The binder covers the face of a β-sheet, and the loops at its edges, on S-adenosylmethionine decarboxylase from Syntrophoarchaeum. It is a helical minibinder of 94 residues. All structures and outcomes here come from computational prediction, and real binding may differ.

Target sequence: MVEVLKLGDVDAAFTEGGAWGLSTSIDLHGCDPQLIRDPEMIKRYIDELCDLIDMKPFGEMEIVYFGEKNDNGGYSVVQFIETSLISAHFVDRTNNGYIDVFSCKPYDPELVAKFSKEFFRADDMRVHTLIRG

Starting binder: GGSEEEEEATLRQFQSEIQALQQEANATKDPDVAMFILQDLMEILRAIAQFPPDASKSTRRKLEKLHDALMAMIQDVAAQRAAAAADDDDDDDS

Folding the sequences together gives this model.
């Protein structure tokens, strides 16, 4: 099941519903292989995403390549934000990307998902939003 | 590369370290301690990424499962850390 909450519903959950966090999981399919295999482009994606949702990176970004290049391998990234986390991993063989955005501050999950799909030029995506609280 | 026995011993060591960090995360509500746990988890993530590329097919599949478990655990501990910070913010008029 795919569920993407609108910003108004997110705001209501935080202000009226007692929510303390929001998680958005984005499964990208058919990403541009030149983008997901370039650690500088992944870094740029994270920086632009943080700007998009007005969240400040905390500490250094960790980018590692895991697995066999041009096969089952791919980059994984972790970027902490003051009360938040952005993480992702990409798979060379499938050109899939699996992005998770968690924050204790409300953000627009539809905006995040559309930006992510556009950035990596993915064919389609599956998105799931989870309210914490 | 090492032998499959050496690969298996290294995998068990990673699993043991992750389990110990999980127990520590379950025992604390201090966000500073959670941050140290997150740093240790990221070091293990880096270590599995540097595992010899000529490892057996069986070992590579187990490393994939460890990678996925580590990423999920990093997310869970980060949320646990954030929950502690959110308790402090509940008293504000924001």
């Amino acid at each position: 099941m795919v569920e993407v909450l609108k910003l108004g519903d997110v705001d209501a959950a935080f202000t009226e519903g007692g929510a303390w966090g929001l998680s958005t999981s984005i499964d990208l399919h058919g990403c541009d292989p030149q983008l997901i295999r370039d650690p500088e482009m992944i870094k740029r994606y994270i920086d632009e995403l943080c700007d998009l949702i007005d969240m400040k990176p905390f500490g250094e970004m960790e980018i590692v390549y895991f697995g066999e290049k041009n096969d089952n391998g791919g980059y994984s990234v972790v970027q902490f934000i003051e009360t938040s986390l952005i993480s992702a991993h990409f798979v060379d063989r499938t050109n899939n990307g699996y992005i998770d955005v968690f924050s204790c501050k409300p953000y627009d999950p539809e905006l995040v998902a559309k930006f992510s799909k556009e950035f990596f030029r993915a064919d389609d995506m599956r998105v799931h939003t989870l309210i914490r609280g | 590369g090492g032998s499959e026995e050496e690969e298996e011993a290294t995998l068990r060591q990673f699993q043991s370290e992750i389990q110990a960090l999980q127990q520590e995360a379950n025992a604390t509500k201090d966000p500073d301690v959670a941050m140290f746990i997150l740093q240790d988890l990221m070091e293990i993530l880096r270590a599995i990424a540097q595992f010899p590329p000529d490892a057996s097919k069986s070992t590579r599949r187990k490393l994939e499962k460890l990678h996925d478990a580590l990423m999920a655990m990093i997310q869970d501990v980060a949320a646990q850390r954030a929950a502690a910070a959110a308790d402090d913010d509940d008293d504000d008029d924001s």

At the start, the binder's second and third helices lie across the sheet, reaching from the target's Phe66 over Val64, Val78 and Phe80 to Phe102 and Trp20. Each trial alters the current lead, initially this starting design, and is compared with it.

Under Ala49→Phe, in the second helix, predicted affinity falls sharply. The alanine packs against the target's Val64 and Phe66, whereas the variant has no reliable bound arrangement. A phenyl ring probably cannot fit where the helix lies so close to the sheet.

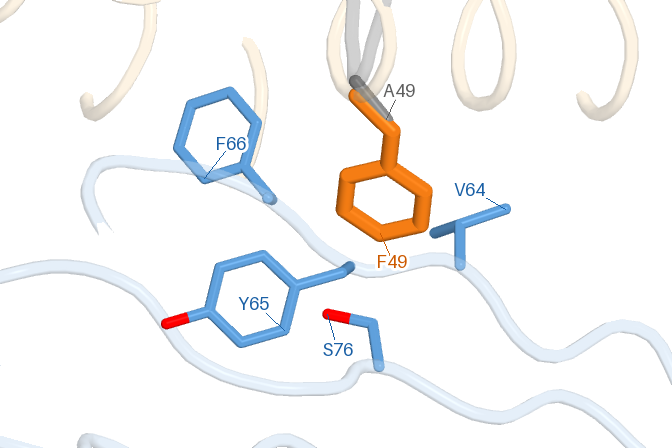
Ala49→Phe, overlaid on the earlier pose near the target's Val64 and Phe66, with the old side chain gray, the new one orange and target residues blue. Only one of the repeated predictions is pictured each time, with dashes for its possible hydrogen bonds; a bond that most other predictions lack is treated as absent in the text.

Once Leu63→Trp and Ala82→Glu are made in the third helix, the binder is expected to grip far more loosely. Leu63 rests on the target's Phe66, and Ala82 grazes its Thr83, Phe102 and Cys104. The model cannot place the variant with confidence, and either larger side chain could be crowding the interface.

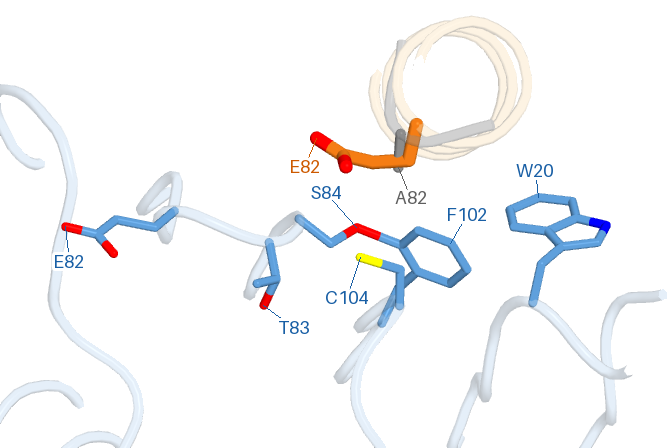
Ala82→Glu beside the target's Thr83, Phe102 and Cys104.

Ala79→Glu and Ala86→Gln, late in the third helix, make the binder stickier in the model. Glu79 keeps the alanine's packing on the target's Phe102 and adds a salt bridge to Arg132, while position 86, previously free, now meets Trp20. These gains apparently outweigh the loss of hydrogen bonds from the binder's Gln75 to the target's Ser87 and Asp100. Both substitutions enter the lead.

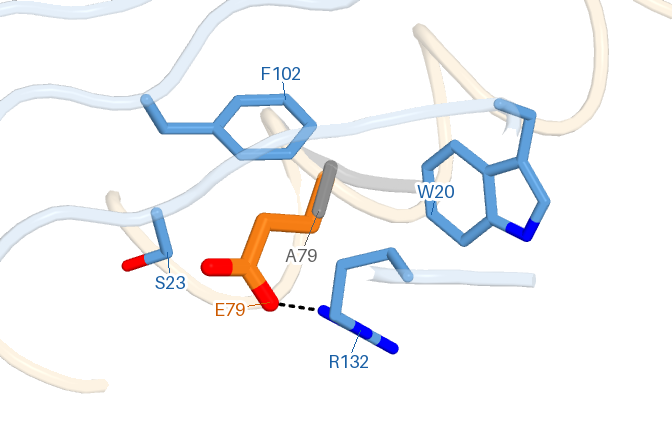
Ala79→Glu with the target's Phe102 and Arg132.

With Pro52→Phe, in the second helix, computed affinity rises. The proline has no lasting contact, but the ring lies against the target's Phe66, Gly67 and Glu68, and the binder's Arg60 gains a salt bridge to Glu68. Covering this aromatic strand end and the adjoining loop likely explains the gain. Phe52 is carried forward.

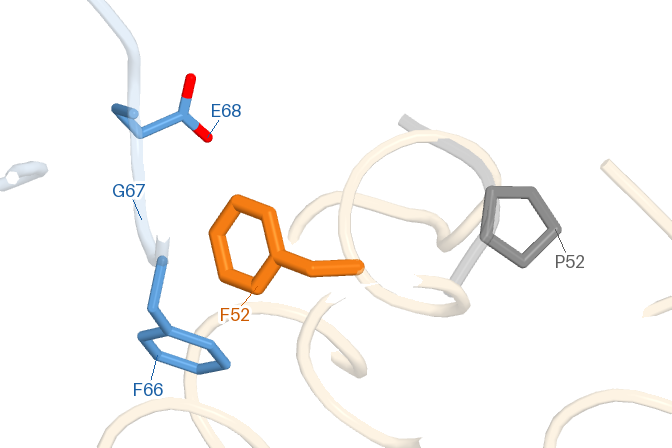
Pro52→Phe at the target's Phe66, Gly67 and Glu68, with the old binder overlaid on the new pose.

After Met71→Leu and Arg81→Gln in the third helix, the predicted grip is much weaker than the current lead's. Methionine packs on the target's Ser76 and Val78, which the shorter leucine only brushes. Gln81 also gives up the arginine's hydrogen bond to the backbone of the target's Glu82. Lost reach at either position could be responsible.

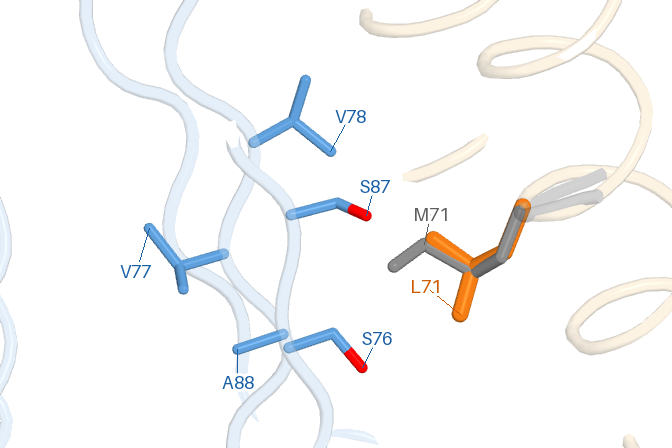
Met71→Leu over the target's Ser76 and Val78.

Leu38→His in the second helix and Glu64→Phe in the third leave the modelled binder about as sticky as before. His38 stays on the target's Phe80, though the binder's Met42 leaves that ring and Arg81 joins it. Phe64 retains contact with the target's Phe66 and trades a hydrogen bond to Asn72 for packing on Gly67 and Asn72. Gains and losses may cancel, and neither substitution is kept.

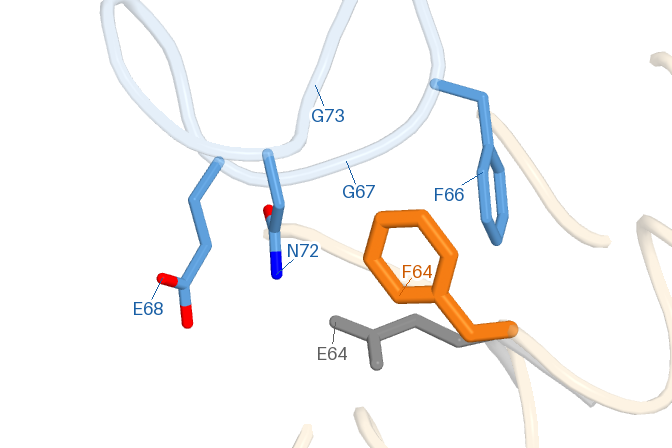
Glu64→Phe near the target's Phe66, Gly67 and Asn72.

Under Leu63→Ala and Glu64→Arg, predicted affinity drops steeply. Position 63 only skims the target's Phe66 before and after. Arg64 keeps the glutamate's contacts and adds packing and a backbone hydrogen bond at Asn72, while the binder's His67 loses the target's His89. The contacts hardly explain so large a fall, although Leu63 may support the binder's own fold.

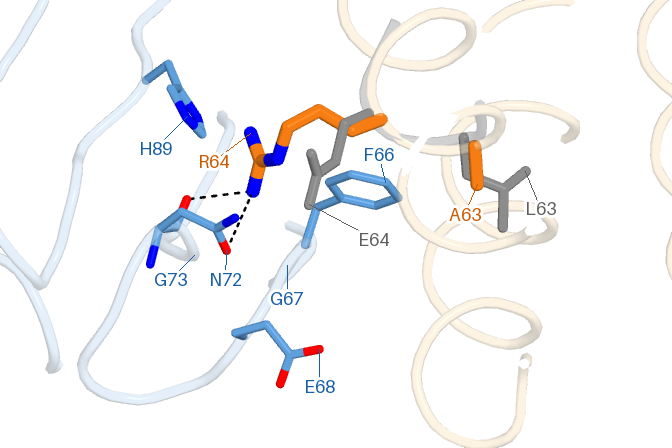
Glu64→Arg and Leu63→Ala near the target's Phe66, Asn72 and His89.

Once Met42→Leu and Glu64→Tyr are made, the binder is predicted to hold more tightly than the current lead. Leu42, in the second helix, preserves packing on the target's Glu62, Val78 and Phe80. Tyr64 covers Phe66, Gly67 and Asn72 as phenylalanine does, and replaces the glutamate's hydrogen bond to Asn72 with one to the Glu68 backbone. Elsewhere, the binder's Gln86 gains the target's Cys104, while Arg46 and Ala49 lose its Val64. The tyrosine hydroxyl plausibly helps, but neither substitution is tested alone. Both join the lead.

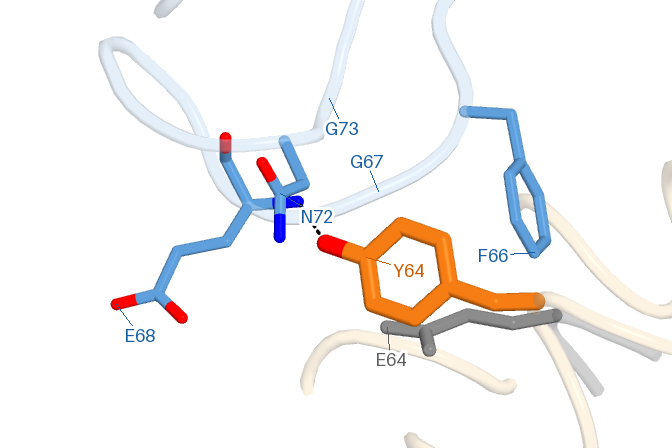
Glu64→Tyr with the target's Phe66, Gly67, Glu68 and Asn72.

Ala49→Tyr and Gln75→His render the binder far less sticky in the prediction. In the lead, Ala49 touches the target's Phe66, and Gln75, in the third helix, packs on Leu85 and again hydrogen-bonds to Ser87 and Asp100. No trustworthy complex emerges for the variant. The earlier phenylalanine result points to bulk at 49, leaving the histidine's effect unknown.

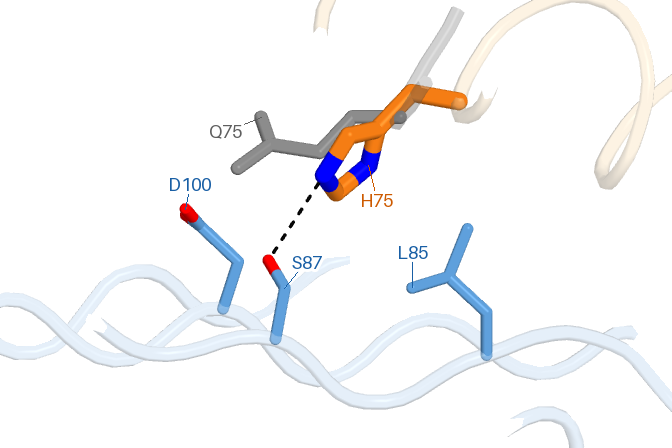
Gln75→His by the target's Leu85, Ser87 and Asp100.

With Asn26→Glu and Phe52→Ala, computed affinity declines greatly. Position 26, in the first helix, stays clear of the target either way. Ala52 scarcely reaches the target's Phe66 and abandons Gly67 and Glu68, and the binder's Tyr64 loses its backbone hydrogen bond. Removing the ring is the likelier cause, consistent with the gain when it was added.

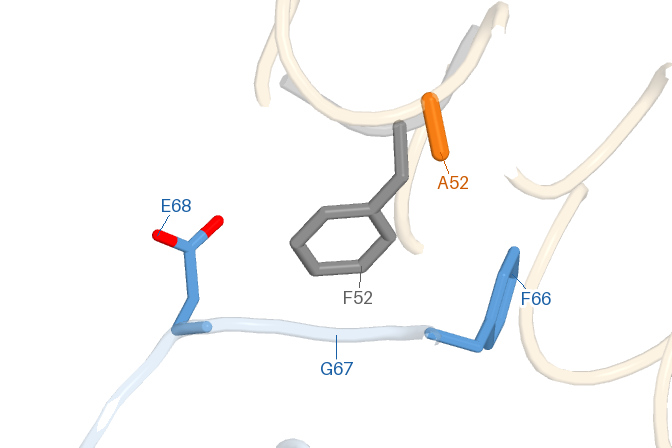
Phe52→Ala at the target's Phe66, Gly67 and Glu68.

After Arg46→His in the second helix and Ala78→Tyr in the third, the expected grip roughly matches the current lead's. His46 exchanges a salt bridge to the target's Glu62 for a hydrogen bond, and touches Val64. Where Ala78 meets only Leu85, tyrosine also packs on Phe80, Thr83, Ser84 and Phe102 and hydrogen-bonds to the Ile81 and Ser84 backbones. The lost charge pair may offset this, or the added contacts may be worth little. The lead stands.

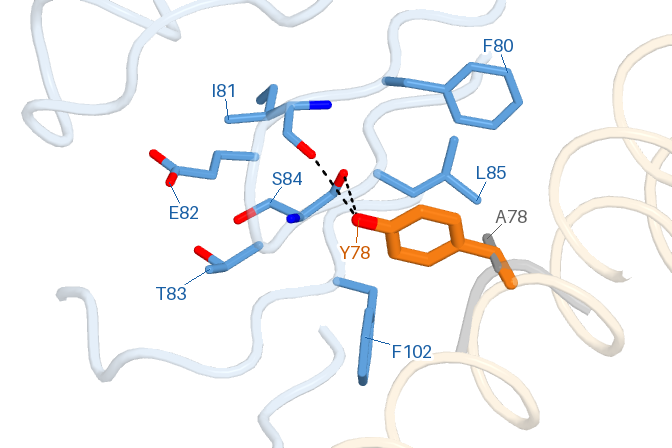
Ala78→Tyr among the target's Phe80, Ile81, Ser84, Leu85 and Phe102.

Glu7→Asp and Gln75→Lys make the modelled binder neither more nor less sticky. Position 7, in the first helix, remains off the interface. Lys75 preserves packing on the target's Leu85 and Asp100, and swaps hydrogen bonds to Ser87 and Asp100 for a salt bridge to Asp100. This looks like an even exchange, and the pair is not adopted.

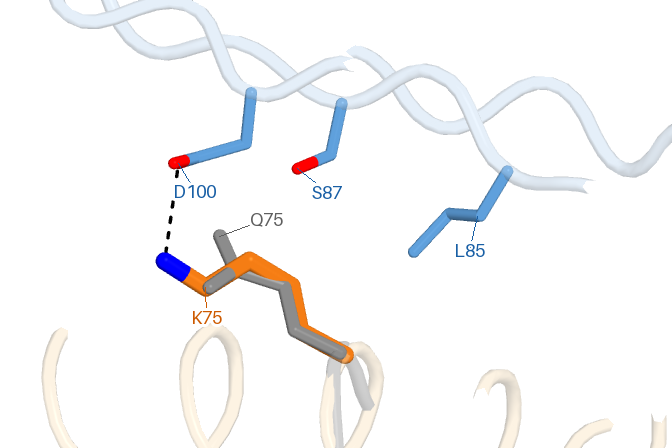
Gln75→Lys with the target's Leu85, Ser87 and Asp100.

Under Met35→Leu and Ala49→Arg, both in the second helix, predicted affinity plunges. Met35 lies on the target's Phe58 and Phe80, and Ala49 on Phe66, but the variant's placement is too uncertain to assign contacts. Crowding at 49 would fit the phenylalanine and tyrosine results, though Leu35 may contribute.

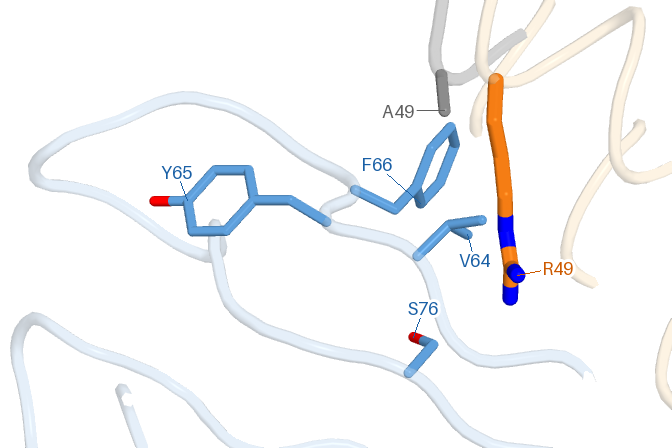
Ala49→Arg near the target's Val64 and Phe66.

Once Leu45→Tyr and Arg81→Tyr are made, the binder is expected to hold much more loosely. Tyr45, in the second helix, keeps leucine's contact with the target's Val64 and adds packing and a hydrogen bond at Ser76. However, the binder's His67 and Met71 both lose Ser76, suggesting that the ring displaces them. Position 81 makes only glancing contact before and after.

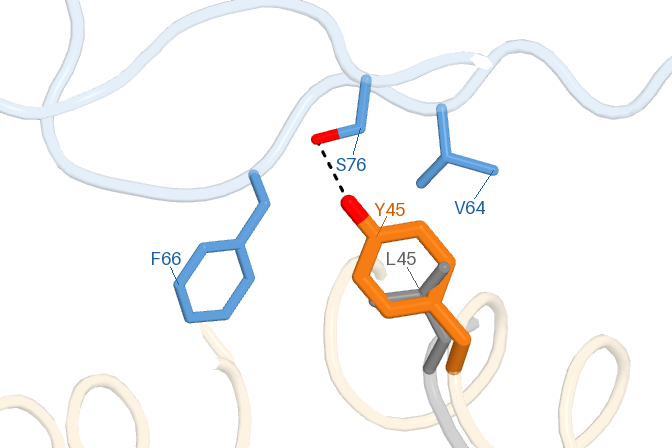
Leu45→Tyr with the target's Val64, Phe66 and Ser76.

Gln80→Ala and Gln86→Ala, in the third helix, leave predicted stickiness about the same. Neither residue at 80 engages the target, and position 86 shifts from the target's Cys104 to Trp20. Gln86 thus seems dispensable, hinting that Glu79 supplied most of their earlier joint gain. The lead keeps both glutamines.

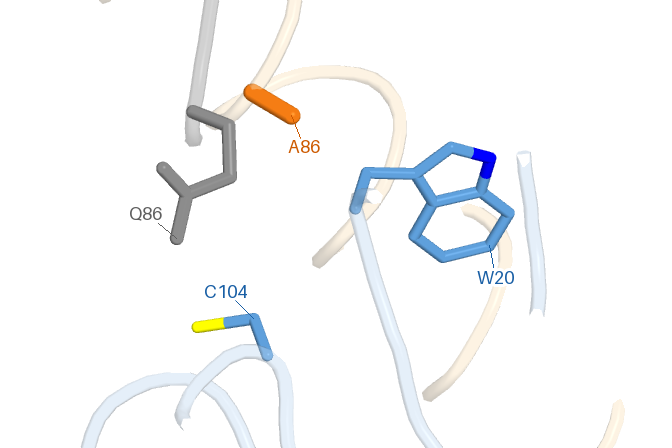
Gln86→Ala near the target's Trp20 and Cys104.

With Ala78→His, computed affinity moves downward. Histidine extends the alanine's contact with the target's Leu85 to Phe80, Ser84 and Phe102, and hydrogen-bonds to the Ser84 backbone. These added contacts do not explain the loss. Burying a polar ring may cost more than it returns, and the tyrosine variant likewise shows no net gain.

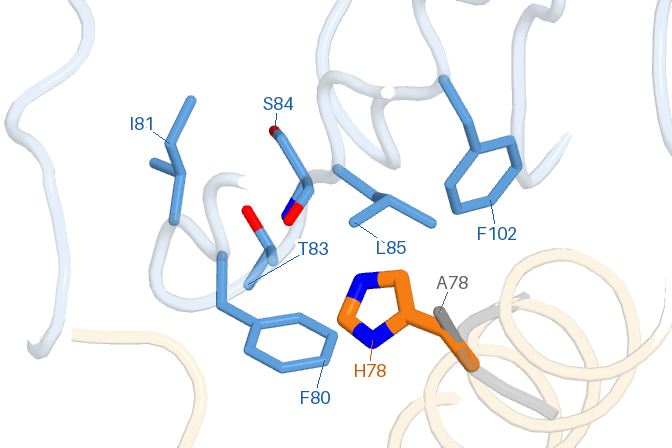
Ala78→His among the target's Phe80, Ser84, Leu85 and Phe102.

After Leu45→Val and Phe52→Leu, the predicted grip is far looser than the current lead's. Leu45 packs on the target's Val64 and Phe52 on Phe66 through Glu68, whereas the variant finds no dependable pose. Both side chains shrink, so either could leave a hydrophobic patch poorly covered.

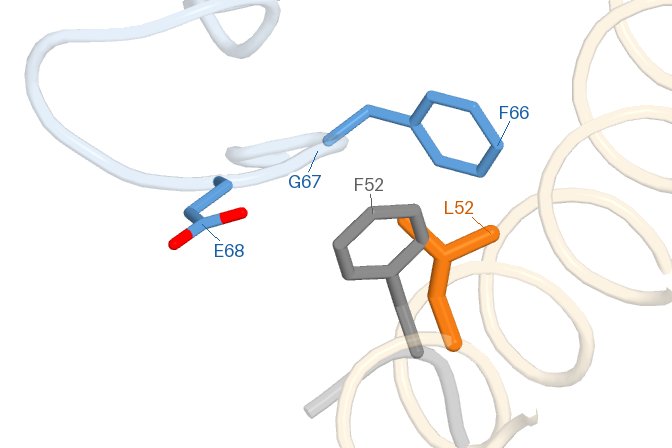
Phe52→Leu by the target's Phe66, Gly67 and Glu68.

The best design overall carries Met42→Leu, Pro52→Phe, Glu64→Tyr, Ala79→Glu and Ala86→Gln. It is predicted to bind far better than the start, with a confidently modelled interface.

Final binder: GGSEEEEEATLRQFQSEIQALQQEANATKDPDVAMFILQDLLEILRAIAQFFPDASKSTRRKLYKLHDALMAMIQDVAEQRAAAAQDDDDDDDS

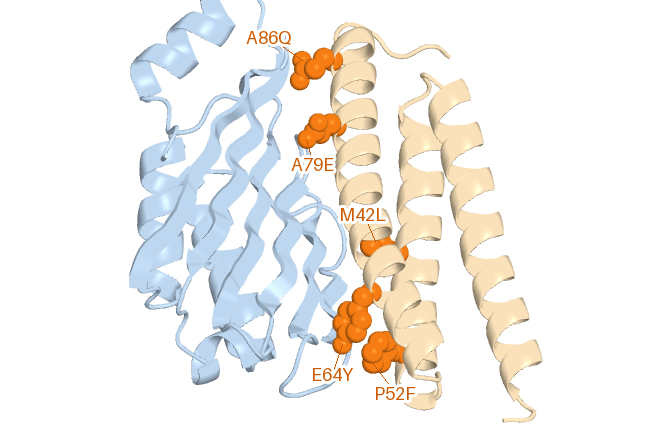
The whole final complex, with the target pale blue, the binder pale orange and side chains that differ from the start as orange spheres.

The predictions favor aromatic cover around the target's Phe66 and the following loop. The clearest case is Phe52 on the binder, accompanied by Tyr64 and by Arg60 pairing with the target's Glu68. Across the sheet, the best design uses flexible or aliphatic hydrophobic residues (Met35, Leu38, Leu42, Leu45 and Met71) against the target's Phe58, Val64, Val78 and Phe80. Its polar side chains have specific partners: binder Arg46 with target Glu62, His67 with Ser76, Glu79 with Arg132, and Gln75, or comparably lysine, with Asp100. Binder positions 7, 80 and 86 appear tolerant.

The predictions argue against bulk at binder position 49, where alanine fits, and against histidine at 78. Shrinking Phe52 and replacing Leu45, Leu63 or Met71 also look risky, although that evidence comes from paired substitutions. Extra contacts alone do not reliably raise predicted affinity on this surface, so new side chains should leave the existing packing intact.